A protein surface that mixes hydrophobic side chains with carboxylates poses a double problem: a binder has to cover the greasy part while accommodating charged groups that are costly to strip of water. The site considered here, on 50S ribosomal protein L33 from Pseudomonadota, is such a surface, and the binder is a helical minibinder of 64 residues. All structures and binding effects below are computed predictions, and none has been measured.

Target sequence: MADKIVIMLLNLNLERPTTLGAPFFQATVAAVMDLEVEMYFAGDSAKLLIRGVAETIHPGTAHEKSVYSFMQDAHEAGCRFFACAGAMEEHGLTLDNAIPQLDGVHGGGTFIGEVIEDHVVTLTY

Starting binder: MTETEKEAALAALALLRNYFGDLFPDEEYEEIKNAVENDDDLTMEEARKIMAEIKRIYERRRAQ

Structure prediction before any mutation:
């Protein structure tokens, strides 16, 4: 069994909220299975790391659980959240306006450095 | 745990059941499943520890 999952969030569309819960739910499942889980926020996905954004987005038709609540579940289960530095600059994400669950900022080469390691599985959304 | 957190924990358990196959008997799976479903005070950390213990037990059985 692999011991680490690295998730790239590249293609999330915040204007289509029904697609935004699953990556965090699946990350939560993996973390509860006691796998090491890292999530990289690239492109428009980095907007979810700005305080107040994910709280307003609800993927379910009943609107009971926000995307932020899914993100909180994943982080509580042990997932680590990393912002790609280029996406931060593009969307005005800073360490001062980020959600408390932001664990770090990484340059463009860091993702590749992790996914070439043995026993790492990758998912791209 | 909330309803969504229980769903994630139960999904994790089912995935481990499938991974270990016959090494993880239905009776043992159902006991753990019922414990997770019926304990509203179980935390995500405790659920993770349960899954880690499952992995240790059934990896040992695989090695034998």

The target presents F25, T28, V29, V32 and M33 on a helix, with acidic D34, D73 and E76 nearby. The binder meets them with helices 1 and 3. Every mutation is in the binder, and each mutant is compared with its parent, the best design up to that point.

Binding with E7Y/A9L/A12E is predicted to worsen sharply. In the parent, E7 rests on target F25, A9 grazes target V32, and A12 sits against target V32 and M33. The mutant has no reliable pose. Burying a carboxylate at position 12 is a plausible cause, but the three mutations cannot be separated.

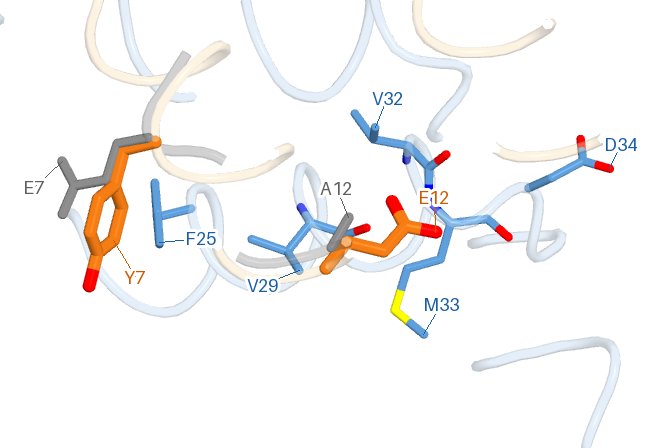
A12E and E7Y are overlaid on the parent's pose near target F25, V32 and M33, with old side chains gray, new ones orange and target residues blue. The close-ups each come from a single predicted structure, whose polar contacts are dashed; the description keeps to bonds found in a majority of the models.

L15E, applied to the same parent, yields a far looser binder in the model. L15 on helix 1 covers target M33, and with glutamate there the binder cannot be placed with confidence. A charged group probably makes a poor partner for the nonpolar methionine.

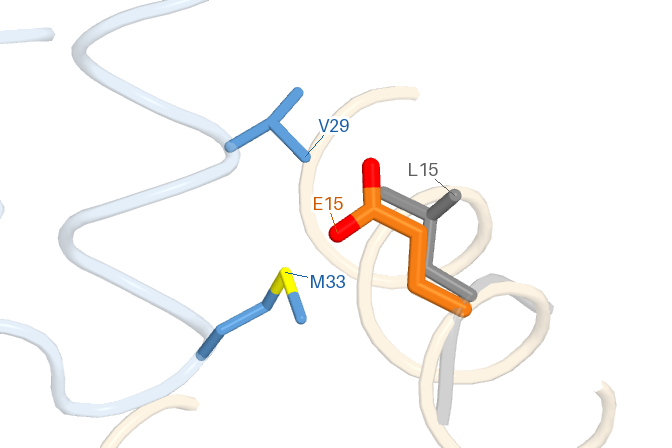
L15E is overlaid on the parent's pose beside target V29 and M33.

Upon R48T, the complex is expected to form much less readily. From helix 3, R48 lies against target V32, makes a salt bridge with target D34 and hydrogen-bonds to the backbone of target A77. No dependable pose remains, presumably because threonine has neither the reach nor the charge for these jobs.

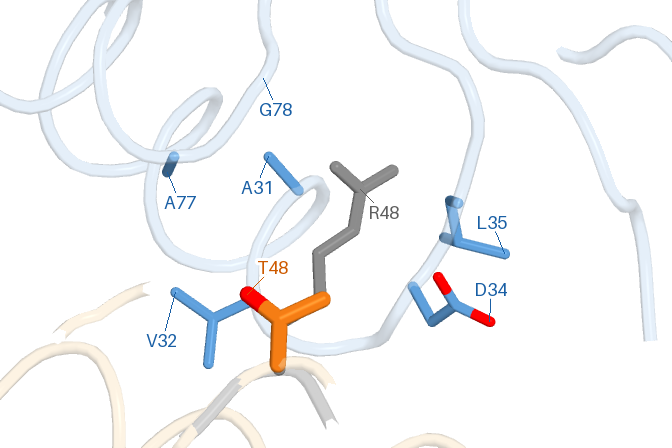
R48T is set on the parent's pose among target V32, D34 and A77.

Predicted binding improves with A9S, and this mutant becomes the parent. Serine only brushes target V32, just as alanine does, so the contacts do not explain the gain.

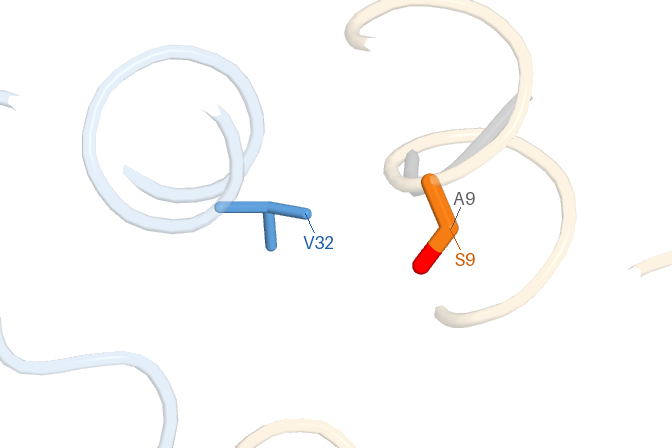
A9S is shown beside target V32.

L16Y is computed to yield a much looser binder. L16 on helix 1 contacts target M33. Tyrosine keeps that contact, hydrogen-bonds to the same residue's backbone and reaches target M1. However, binder Y19 loses its hydrogen bond to the backbone of target M1, and binder K55 loses those to the backbone of target M33 and D34. The larger ring seems to gain contacts at its neighbours' expense.

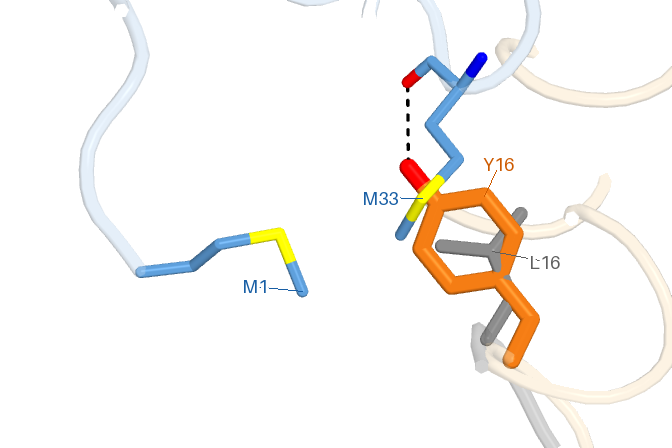
L16Y is shown with target M1 and M33.

Upon A8I, the modelled complex forms less readily. A8 on helix 1 nestles against target F25 and T28. Isoleucine also reaches target V29 and V32, but binder T4 comes off target F25. The branched side chain may prop the helix away from the surface.

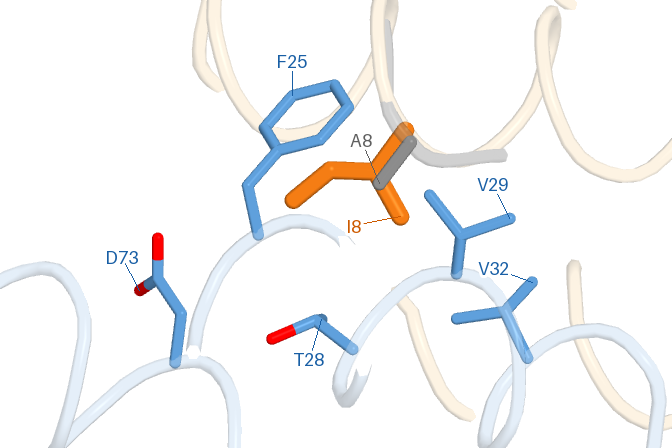
A8I is shown among target F25, T28, V29 and V32.

Binding with S9M/L15F/K55D is expected to worsen greatly. In the parent, S9 skims target V32, L15 covers target M33, and K55 hydrogen-bonds to the backbone of target M33 and D34. The mutant finds no convincing pose. Aspartate cannot donate those bonds and would bring negative charge toward target D34, though either bulkier replacement could also contribute.

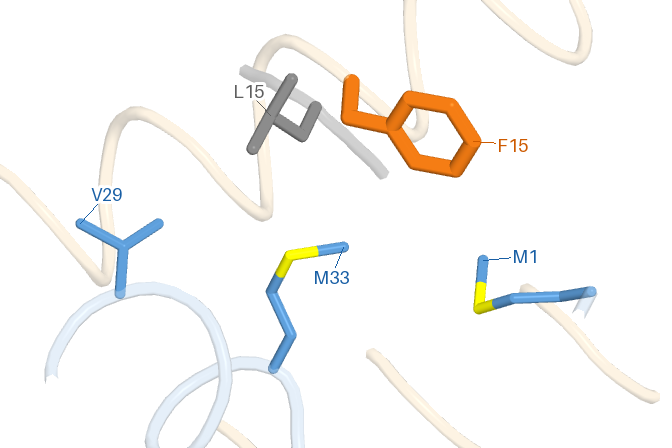
L15F is overlaid on the parent's pose near target M1, V29 and M33.

A11M yields a binder predicted to be about equivalent to the parent, and is not carried forward. Both side chains touch target V29 from helix 1, and the longer one finds no new partner.

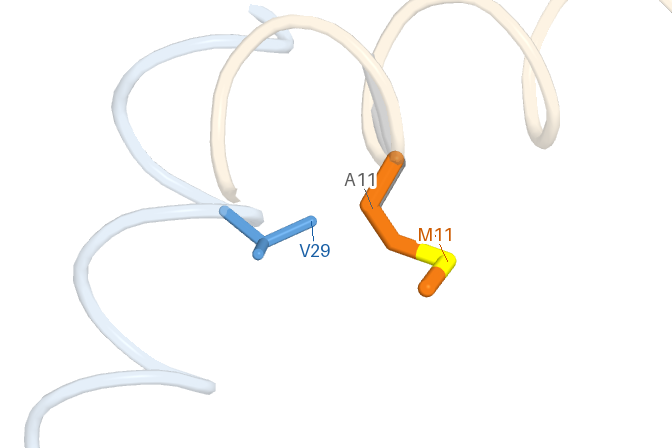
A11M is shown beside target V29.

Upon E7F/M44V/R48F, the complex is predicted to form far less readily. The parent's E7 touches target F25, its M44 touches target V32 and A77, and its R48 lies across target V32 and D34 while bonding to the backbone of A77. The mutant cannot be positioned reliably. Losing arginine is a likely cause given R48T, although it is not isolated here.

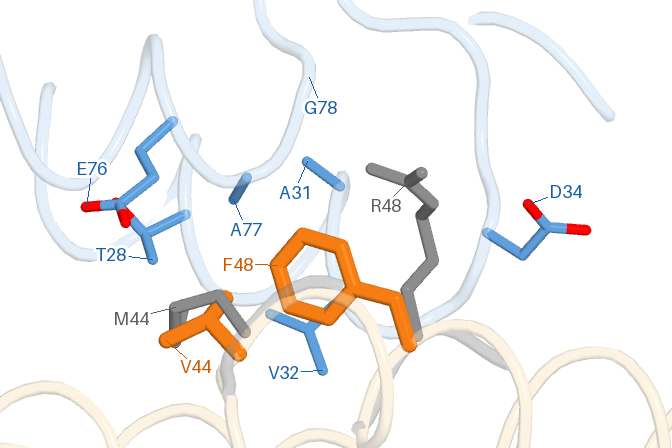
R48F and M44V are set on the parent's pose near target V32, D34 and A77.

Computed binding roughly holds with E7Q/L15V/A52T, and the parent stays. Q7 still touches target F25, V15 still touches target M33, and T52 hydrogen-bonds to target D34 where alanine simply rests against it. Each mutation may be tolerated, or their effects may cancel.

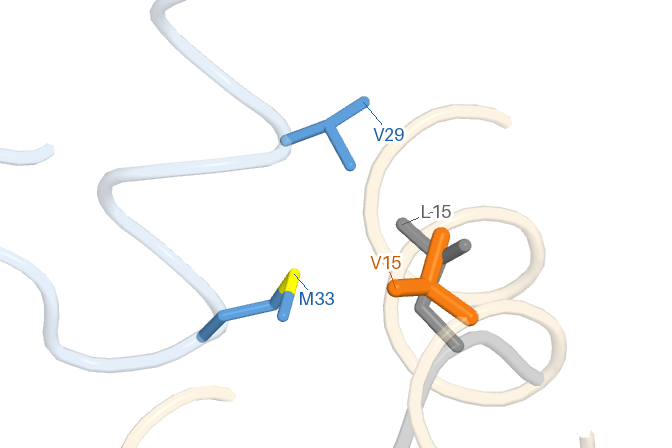
L15V is shown with target V29 and M33.

A52N gives a far looser binder in the prediction. Like alanine, asparagine at this helix 3 position lies against target D34, so the contacts leave the loss unexplained. It may carry a polar amide into the interface without the hydrogen bond that threonine finds.

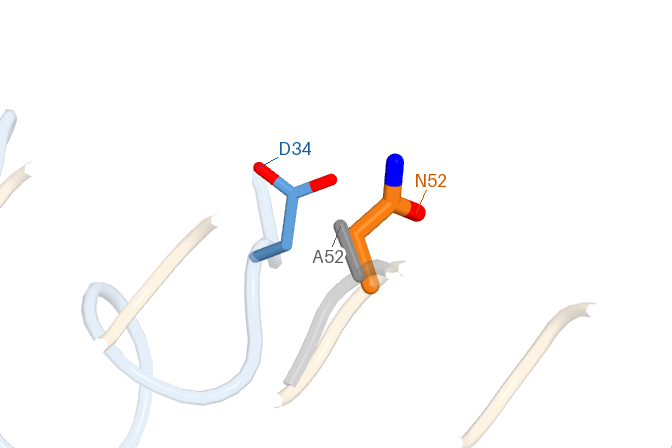
A52N is shown beside target D34.

Upon E5Q, the complex is computed to form more readily, and E5Q joins A9S in the parent. E5 on helix 1 holds a negative charge close to target D73 and E76, whereas the neutral amide of Q5 hydrogen-bonds to both. Trading repulsion for bonding at nearly constant size probably explains the gain. Binder M44 also picks up target D73, and binder R48 now touches target A31 and bonds to its backbone.

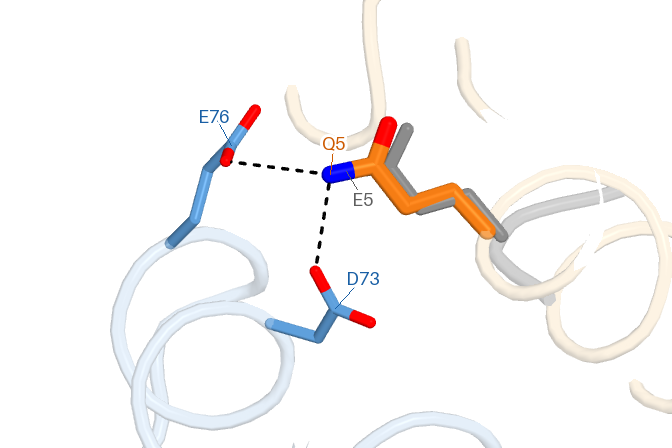
E5Q is shown with target D73 and E76.

Binding with L16Y, now on this parent, again worsens greatly in the model. Tyrosine keeps the contact with target M33 and bonds to its backbone, and binder T2 and T4 gain target D73 and F70, respectively. Against that, binder A11 leaves target V29, and hydrogen bonds are lost from binder Q5 to target D73 and from binder Y19 to target M1. The Y19 bond disappears on both parents, which suggests crowding between the tyrosines.

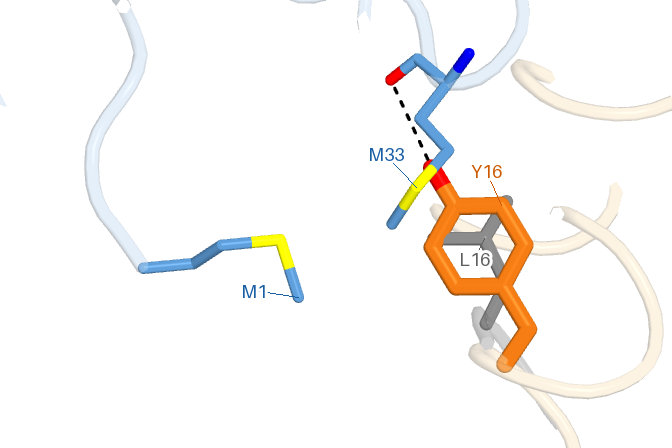
L16Y is shown next to target M1 and M33.

A11M/M44V/E45L is predicted to yield a tighter binder, and all three mutations pass into the parent. M11 keeps the contact with target V29. On helix 3, V44 retains target E76 and A77 but gives up methionine's contacts with target T28, V32 and D73, while L45 reaches target A77 where glutamate has no steady partner. Binder T2 takes over from Q5 a hydrogen bond to target D73, and binder T4 gains target F70. Since A11M alone makes little difference on an earlier parent, the helix 3 pair may matter more, but no single mutation can be credited.

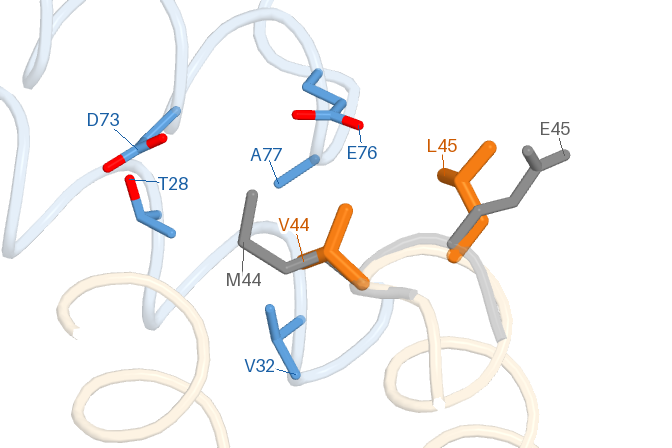
M44V and E45L are shown near target V32, D73, E76 and A77.

Upon A12L, the complex is expected to form far less readily. A12 fits against target V32 and M33, and leucine leaves no trustworthy pose. Because leucine is also hydrophobic, lack of room is the likely problem, and it could affect the earlier glutamate here too.

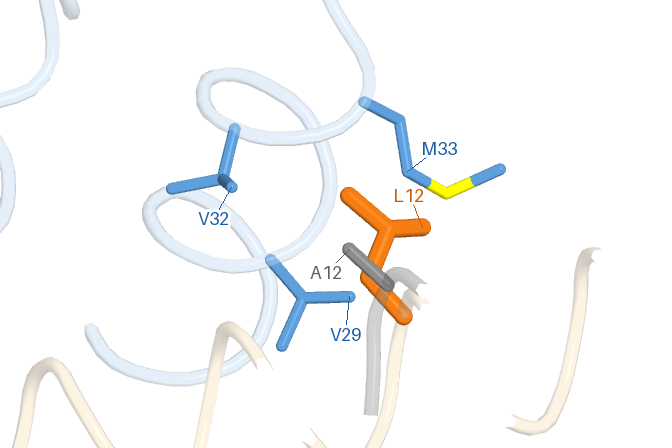
A12L is overlaid on the parent's pose by target V29, V32 and M33.

Modelled binding worsens steeply with V44Q. V44 leans on target E76 and A77, and the mutant has no well-defined placement. Methionine and valine both serve here, so the position seems to prefer a nonpolar side chain.

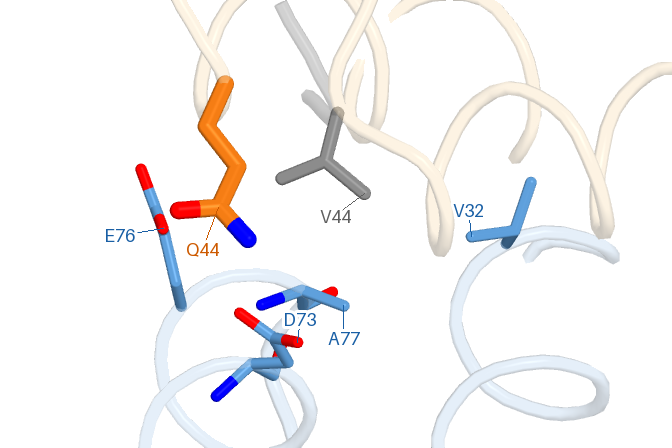
V44Q is set on the parent's pose near target D73, E76 and A77.

A47E, applied to this binder, is computed to loosen it greatly. A47 on helix 3 only just reaches target V32, yet the mutant has no credible pose. So slight a contact explains little, though glutamate may force bulk and charge into a confined, nonpolar space.

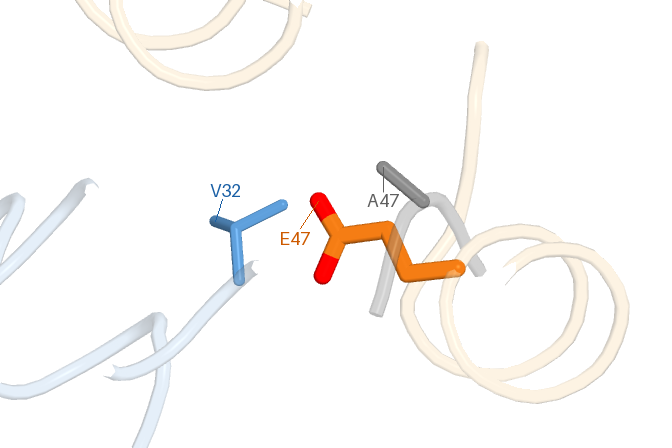
A47E is overlaid on the parent's pose beside target V32.

The best design overall carries E5Q/A9S/A11M/M44V/E45L. It is predicted to bind far better than the starting binder, and its interface is modelled with confidence.

Final binder: MTETQKEASLMALALLRNYFGDLFPDEEYEEIKNAVENDDDLTVLEARKIMAEIKRIYERRRAQ

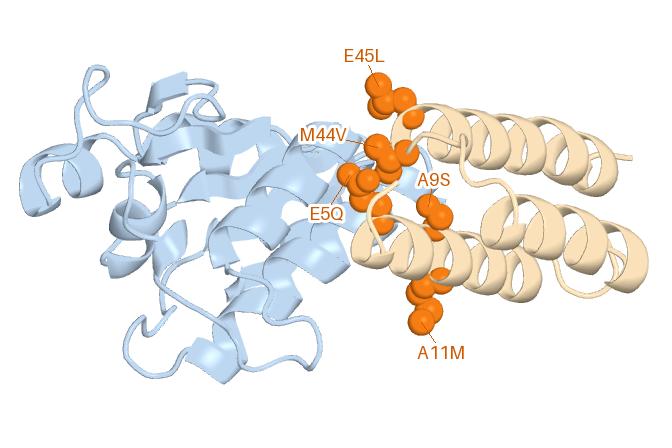
The final complex is shown with the target pale blue, the binder pale orange and the side chains that differ from the start as orange spheres.

The predictions favor a close, nonpolar fit over the target's hydrophobic helix. On the binder, that means alanine at positions 8 and 12, with L15, L16 and M51 around target M33. Binder position 11 accepts alanine or methionine, valine appears tolerable at 15, and serine is preferred to alanine at 9 for no evident reason. Near target D73, E76 and A77, they favor a neutral hydrogen-bonding side chain at binder position 5 and nonpolar ones at 44 and 45.

They also favor keeping the binder's polar anchors: R48, which pairs with target D34 and bonds to the target backbone at A31, L35 and A77, and Y19 and K55, which hold it at M1 and at M33 and D34, respectively. The binder changes to avoid are acids at 5, 15 and 47, and probably at 12 and 55; extra bulk at 8, 12 and 16; and amides at 44 and 52. An added contact is unlikely to help if it crowds out an existing anchor.